Side-chain replacements in a minibinder against a RimJ/RimL acetyltransferase

The target is a protein N-acetyltransferase of the RimJ/RimL family from Desulfoluna.

Target sequence: MGINLIKREFFSVSGLFPDGFRTPRLAVYPFAPSDVAGMETGFDSPSVWRFSRGIDSAASAGEWLLSTLEDATQATFTVRIRETDELAGFCVLLPFGKDRVEAGGWLSSQFWRRGLGRELLDALTQHTSDGKGHCPLVADVDPENKAACCLLASAGFVARGGLWTVDPVSGRGAIAT

Starting binder sequence: SIPGYIPMRVQLLDENGRLLSTEGYEVPASFKPDDESLKQVLKELGLTDPSLYNYDARKRGDFVSFVIKRKKQ

Predicted complex (target, then binder):
């Protein structure tokens, strides 16, 4: 059985937030190689990587993050606590289809359950939706990742088949398809 | 645009998690990410021995995300 693969170029999201942004507790800025320092603290738990595809450790995540600097189609950001400069996590934006932006990333387990994931997600939604390009934001989440599903639902995203979207005009989710 | 086709993103990782490539393709909208179809995609990408890779795909409406990672030696 043959699959007809037709090559397709992605649009680039690397120009989104070229200087990053800040939230009340977080500084989000373009990823740099030195930002992988310290990942062994707070990212050494297997639970951080449980739902990551192809990444199972802080070491492999570091390799993946470094390699994203060579990928012109995506944008990768470091997330730090504004007050202490502690490494909190990473955020990755990827083209999704021809006109949507997928958001993903990781938070260090020491910062879970403090509202920081929601704070980051709200800021991403606002900044992506306010852009002149109007690149709707989506998240592709394993349905077994109940924490991420709950977070997205609380932030106004609506799911269909594991794909979560938000309609920034109405404050309600949009159907991805 | 290609009627009846949907985009597929393919990410290829080495055994250490390094992202070797991100490539885009169009596949039929009827594409099902079952194991036989995924093995055929691997073959068409030049990854002719599927036993060397861990892989999975997720189909989300009009989009397929396919992640391929080389197994450790």
């Amino acid at each position: 059985m043959g699959i007809n693969l037709i090559k397709r170029e992605f649009f680039s999201v690397s120009g989104l937030f070229p200087d990053g942004f800040r939230t009340p507790r977080l500084a989000v800025y373009p990823f740099a190689p030195s930002d992988v320092a310290g990942m062994e603290t707070g990212f050494d738990s297997p639970s951080v990587w449980r739902f990551s595809r192809g990444i199972d450790s802080a070491a492999s995540a570091g390799e993946w993050l470094l390699s994203t600097l060579e990928d012109a189609t995506q944008a990768t950001f470091t997330v730090r606590i504004r007050e202490t400069d502690e490494l909190a996590g990473f955020c990755v934006l990827l083209p999704f289809g021809k006109d949507r932006v997928e958001a993903g990333g990781w938070l260090s387990s020491q910062f879970w359950r403090r509202g920081l994931g929601r704070e980051l997600l709200d800021a991403l939604t606002q900044h992506t939706s306010d852009g002149k390009g109007h690149c709707p934001l989506v998240a592709d989440v394993d349905p077994e990742n109940k924490a991420a599903c709950c977070l997205l639902a609380s932030a106004g995203f609506v799911a269909r088949g594991g794909l979560w979207t938000v309609d920034p005009v109405s404050g309600r989710g949009a159907i991805a398809t | 645009s290609i009627p009846g086709y949907i985009p597929m993103r393919v990410q290829l990782l080495d055994e250490n998690g390094r992202l070797l490539s991100t490539e885009g393709y169009e596949v039929p909208a009827s594409f099902k990410p079952d194991d036989e179809s995924l093995k055929q995609v691997l073959k068409e990408l030049g990854l002719t021995d599927p036993s060397l890779y861990n892989y999975d795909a997720r189909k989300r409406g009009d989009f397929v995300s396919f992640v391929i990672k080389r197994k450790k030696q």

All structures and binding effects here are computed estimates that await experimental confirmation.

1. One would expect the N16T mutant to bind about as tightly as the starting design, our parent sequence. Asparagine in this binder loop only grazes target S60 and E63, and threonine does the same, so there is probably little to gain or lose by exchanging these small polar residues. We keep N16.

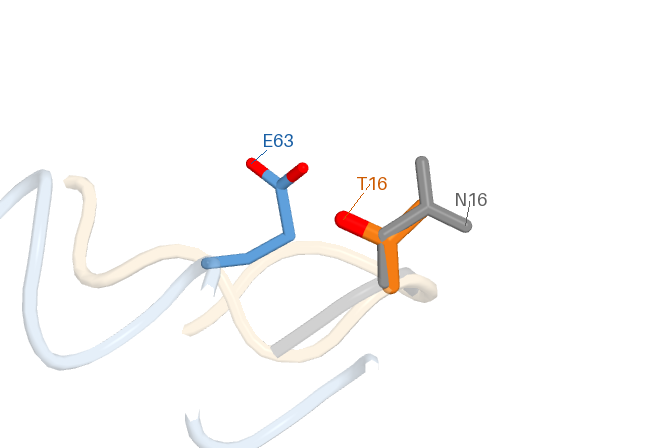
N16T beside target E63, with the old side chain in gray, the new one in orange and the target in blue. In every panel, a dashed line is a polar contact in that particular model; the discussion ignores those that don't recur across predictions.

2. Introducing R58K and D62V lowers the predicted affinity. In the parent sequence, R58 on strand 3 lies against target R53, despite their like charges, and forms salt bridges with target D140 and D142. Binder loop residue D62 pairs with target R100. Valine cannot make that pair, and lysine lacks arginine's flat guanidinium group, but the mutant cannot be placed reliably on the target, and either change could be responsible. Both are dropped.

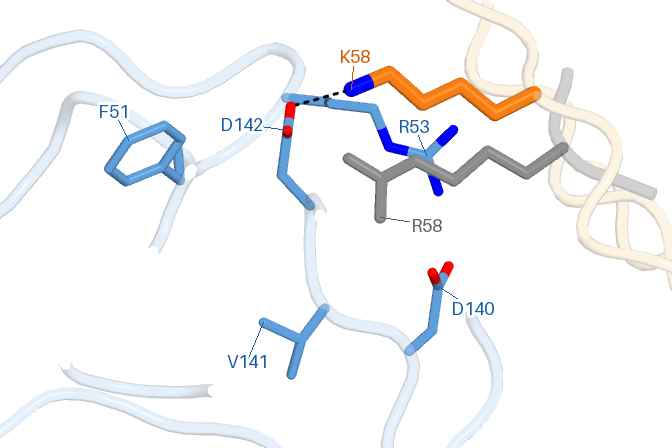
R58K with target F51, R53, D140, V141 and D142.

3. Taken together, I2L and K69R appear binding-neutral in the model. Leucine in the binder's opening loop rests on target I6, as isoleucine does. On strand 4, R69 preserves lysine's packing and hydrogen bond to the backbone of target G54 and adds a salt bridge to target D56. The extra charge pair brings no evident net benefit, and the parent sequence stands.

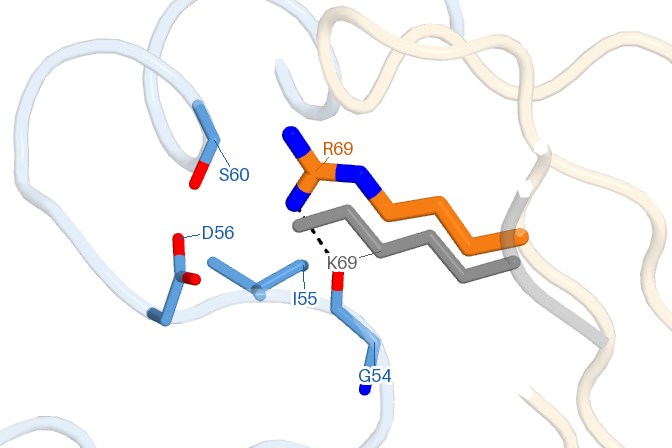
K69R with target G54, I55, D56 and S60.

4. The computed effect of S21K with E44P on binding is favorable. Binder position 21, on strand 2, has no lasting target contact as either residue. In helix 1, E44 touches target I3 and hydrogen-bonds to its backbone, whereas P44 sits against target L5. Binder V27 also reaches L5, V41 leaves I3, and binder D56 gains packing against target R53. A better nonpolar fit around L5 is a plausible explanation, although neither replacement is tested alone. Both enter the parent sequence.

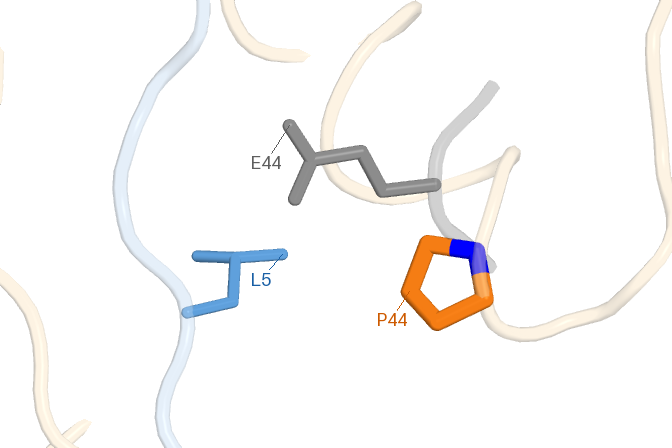
E44P near target L5, with the old binder laid onto the new pose.

5. The thing to know about I2M with S65A is that the pair greatly weakens the predicted interaction. Binder I2 normally touches target I6, while S65 on strand 4 hydrogen-bonds to target R53 through both backbone and side chain. Losing the serine hydroxyl may be costly, but this mutant yields no dependable bound structure and cannot separate the two effects. Neither replacement is kept.

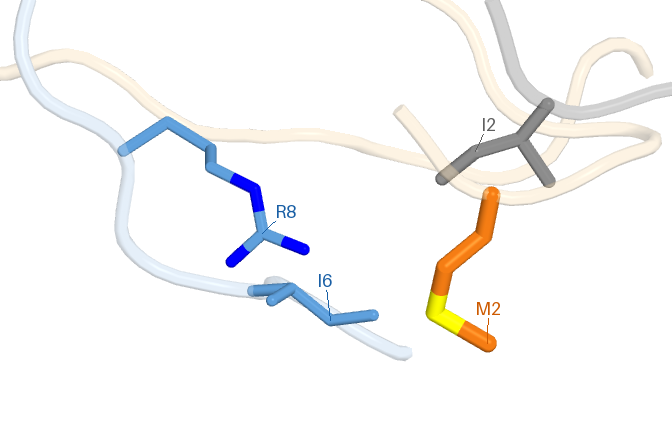
I2M with target I6 and R8.

6. One would expect S65G to bind more weakly than the parent sequence. Glycine loses both hydrogen bonds to target R53 and scarcely contacts it. The disturbance spreads: binder D56 loses its hydrogen bond and salt bridge to R53, and binder R58 loses its salt bridge to target D140. Serine seems to help organize a whole polar network, and we retain it.

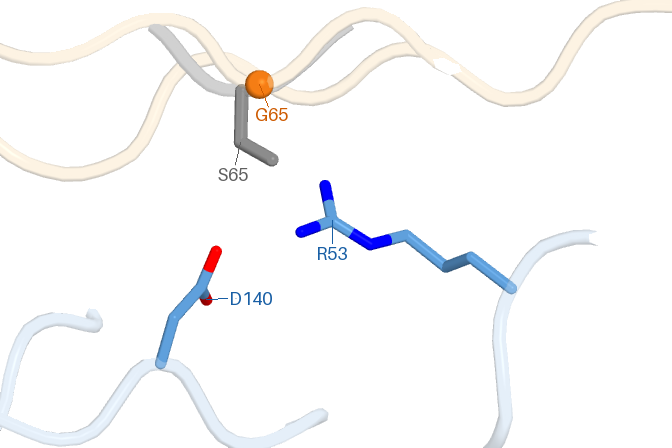
S65G with target R53 and D140.

7. Introducing P7S raises the predicted affinity. Proline on strand 1 rests against target G97, while serine only brushes G97 and K98. Elsewhere, binder T22 gains contact with target T73, and binder R60 hydrogen-bonds to the backbone of target G161. Against this, binder I2 loosens from target I6, and binder R18 and R58 lose salt bridges to target E70 and D142, respectively. The local contacts do not explain the gain; perhaps removing the rigid proline lets the sheet settle differently. S7 is carried forward.

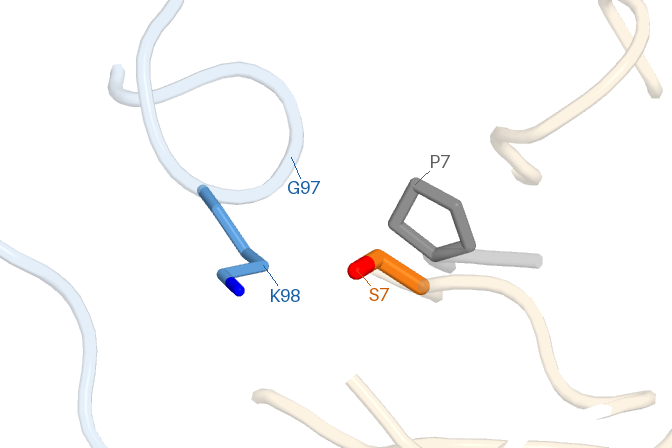
P7S with target G97 and K98.

8. As a pair, I2F and P44W appear neutral for modelled binding. Phenylalanine makes fuller contact with target I6, and tryptophan covers target I3 as well as L5. However, binder Y25, V27 and Q40 lose their packing against target I6, L5 and G2, respectively. The larger rings seem merely to trade one set of contacts for another, and the parent sequence is unchanged.

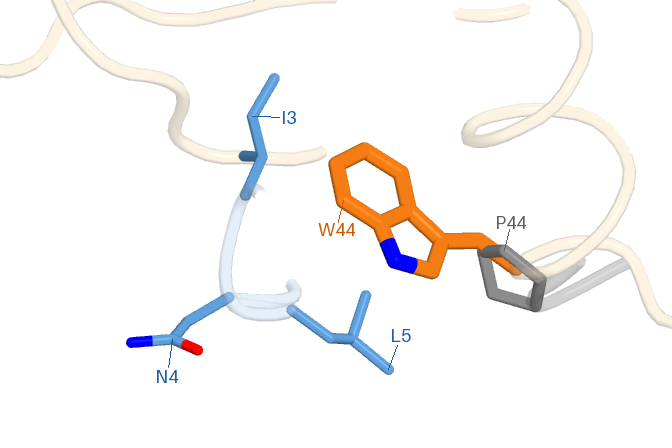
P44W with target I3, N4 and L5.

9. The predicted effect of R18E with R58H is strongly detrimental. Binder loop residue R18 lies against target helix residues E63 and S67 and forms a salt bridge with E63, so glutamate here would face a like charge. Histidine at binder position 58 is shorter and mostly uncharged, probably a poor substitute in the salt bridge to target D140. Both explanations are inferences, since the mutant's placement is uncertain. Both arginines stay.

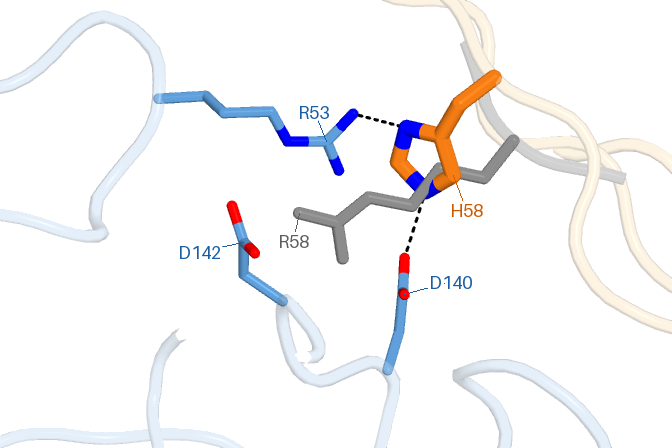
R58H with target R53, D140 and D142.

10. What matters about R60S is that it weakens the modelled interaction. Arginine on strand 3 stretches across target D140, G162 and L163, pairing with the charge of D140 and hydrogen-bonding to the backbone of target G161. Serine still touches L163 and hydrogen-bonds to D140, and binder G61 gains a backbone hydrogen bond with G161. These apparently do not make up for arginine's reach and charge, so R60 remains.

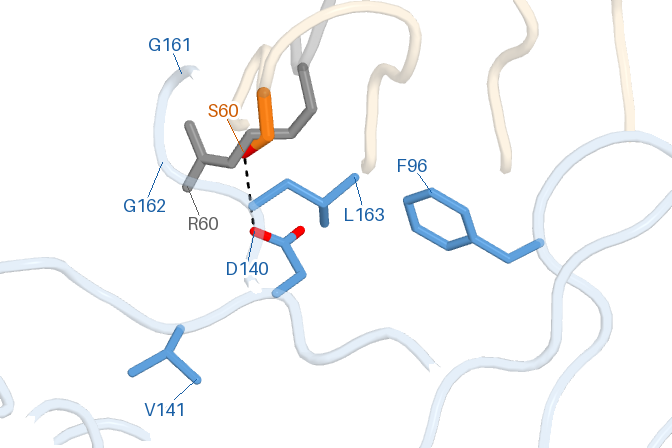
R60S with target F96, D140, G161, G162 and L163.

11. The mutant carrying F31Y and F63W is expected to bind less tightly than the parent sequence. Tyrosine in the binder loop keeps the contact with target I3. On strand 4, F63 covers target F96 and G97, but tryptophan retains only F96. Binder R9, R18 and L19 also lose packing contacts. The bulkier ring may shift the binder, though the tyrosine hydroxyl could contribute too. Neither is adopted.

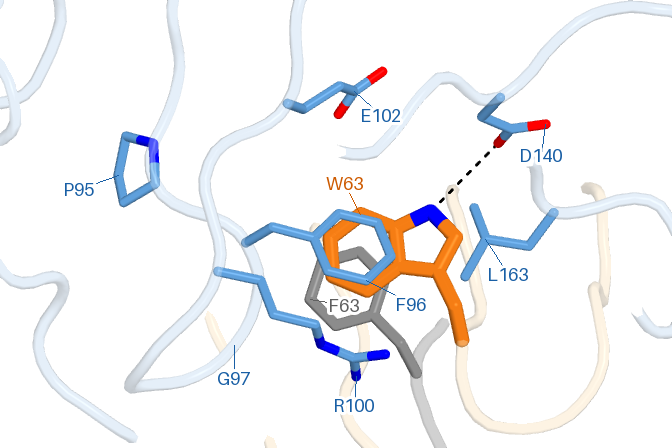
F63W with target P95, F96, G97 and nearby residues.

12. Introducing R58N sharply lowers the computed affinity. Asparagine hydrogen-bonds to target D140 but gives up the salt bridge and the packing against target R53. Binder R18, L19 and T22 lose contacts as well. This single replacement shows that position 58 matters in itself. A need for a long, flat, positive side chain would also fit the earlier mutants containing lysine and histidine. We keep R58.

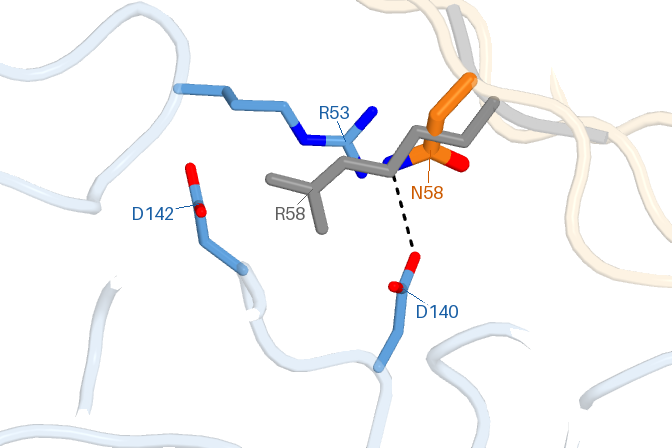
R58N with target R53, D140 and D142.

13. Together, R9S and R60M appear to strongly disfavor binding in the model. On strand 1, R9 lies against target F10 and L94, hydrogen-bonds to the backbone of target P95 and pairs with target E102; serine holds none of these contacts. Binder M60 still spans target D140, G162 and L163, but without arginine's salt bridge or hydrogen bond. Two charged anchors disappear at once, so we cannot apportion the loss. The mutant is discarded.

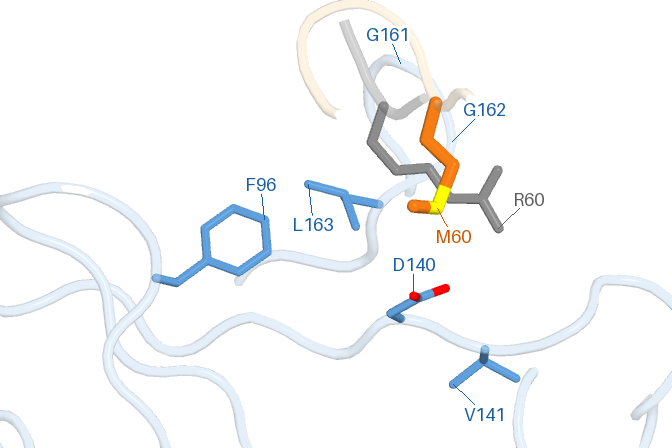
R60M with target F96, D140, G161, G162 and L163.

14. The effect of P44A with S65I on predicted binding is severely detrimental. Alanine hardly reaches target L5. Isoleucine abandons serine's hydrogen bonds to target R53 and presses a nonpolar group against charged target D140. Binder L13 and T22 also come away from target W64 and F10, respectively. Disruption of the polar network would agree with S65G, though alanine may add to the cost. The parent sequence stands.

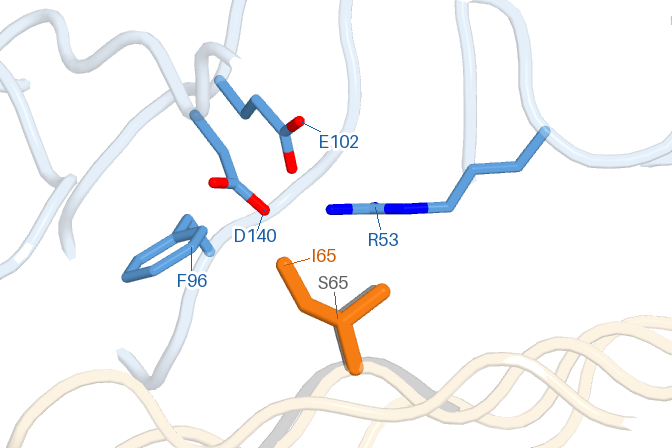
S65I with target R53, F96, E102 and D140.

15. The point to remember about S65D with K72R is that the pair greatly weakens the computed interaction. Aspartate keeps the backbone hydrogen bond to target R53 and even forms a salt bridge with it, but sits close to acidic target E102 and D140. Binder loop residue K72 only skims target D56, and R72 has no stable contact. Repulsion around D65 is the likelier cause, though it is not isolated: a new charge has to suit all its neighbors. Neither replacement is kept.

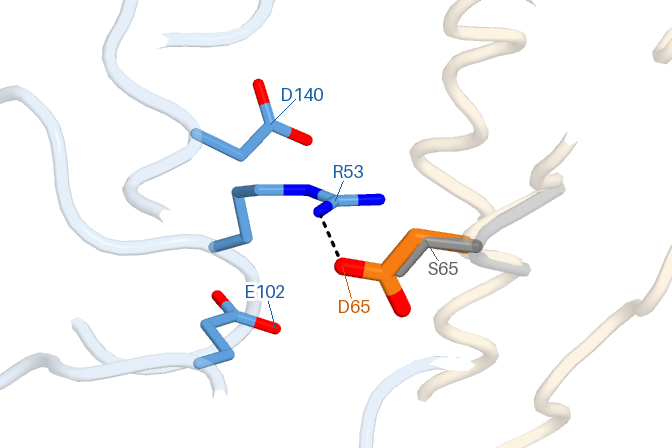
S65D with target R53, E102 and D140.

16. One would expect the mutant with F31I and Q40D to bind more tightly than the parent sequence. Isoleucine maintains the nonpolar contact with target I3. In helix 1, aspartate keeps glutamine's packing against target G2 and I3 and adds a hydrogen bond to the I3 backbone. Binder L19 gains contact with target W64, while binder R60 loses its hydrogen bond to target G161. The new bond may secure the target's N-terminal segment, but the credit belongs to the pair. Both are carried forward.

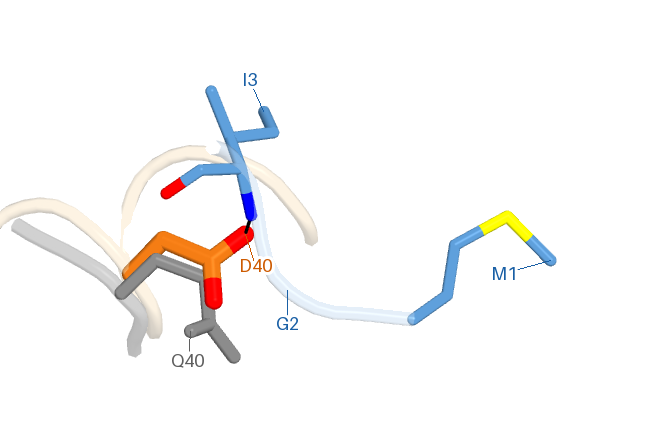
Q40D with target M1, G2 and I3.

The best design overall combines P7S, S21K, F31I, Q40D and E44P. It is predicted to bind far better than the starting design, and its interface is modelled with confidence.

Final binder sequence: SIPGYISMRVQLLDENGRLLKTEGYEVPASIKPDDESLKDVLKPLGLTDPSLYNYDARKRGDFVSFVIKRKKQ

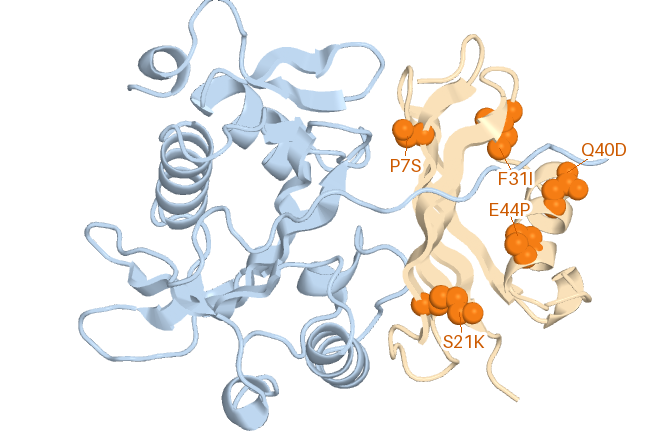
The final complex, with the target in pale blue, the binder in pale orange and the side chains that differ from the start as orange spheres.

What does this target want from a binder? The predictions chiefly favor an intact polar network around target R53 and D140: arginines at binder positions 58 and 60 and a small, uncharged serine at 65, supported by binder D56. They also favor keeping binder R9, R18 and D62 opposite target E102, E63 and R100, respectively, and binder F63 against target F96, although that evidence comes only from double mutants.

Along the target's N-terminal segment, binder G24 and E26 pair backbone to backbone with target R8 and I6 in both the starting and final models. Nearby, the favored combination is I31 against target I3, D40 bonding to the I3 backbone and P44 against target L5. At binder position 7, near the target's G97 loop, serine is preferred to proline.

The predictions argue against shortening or neutralizing the anchoring arginines, and against glycine, nonpolar or acidic residues at binder position 65. Extra aromatic bulk or an additional salt bridge is no assurance of better predicted binding.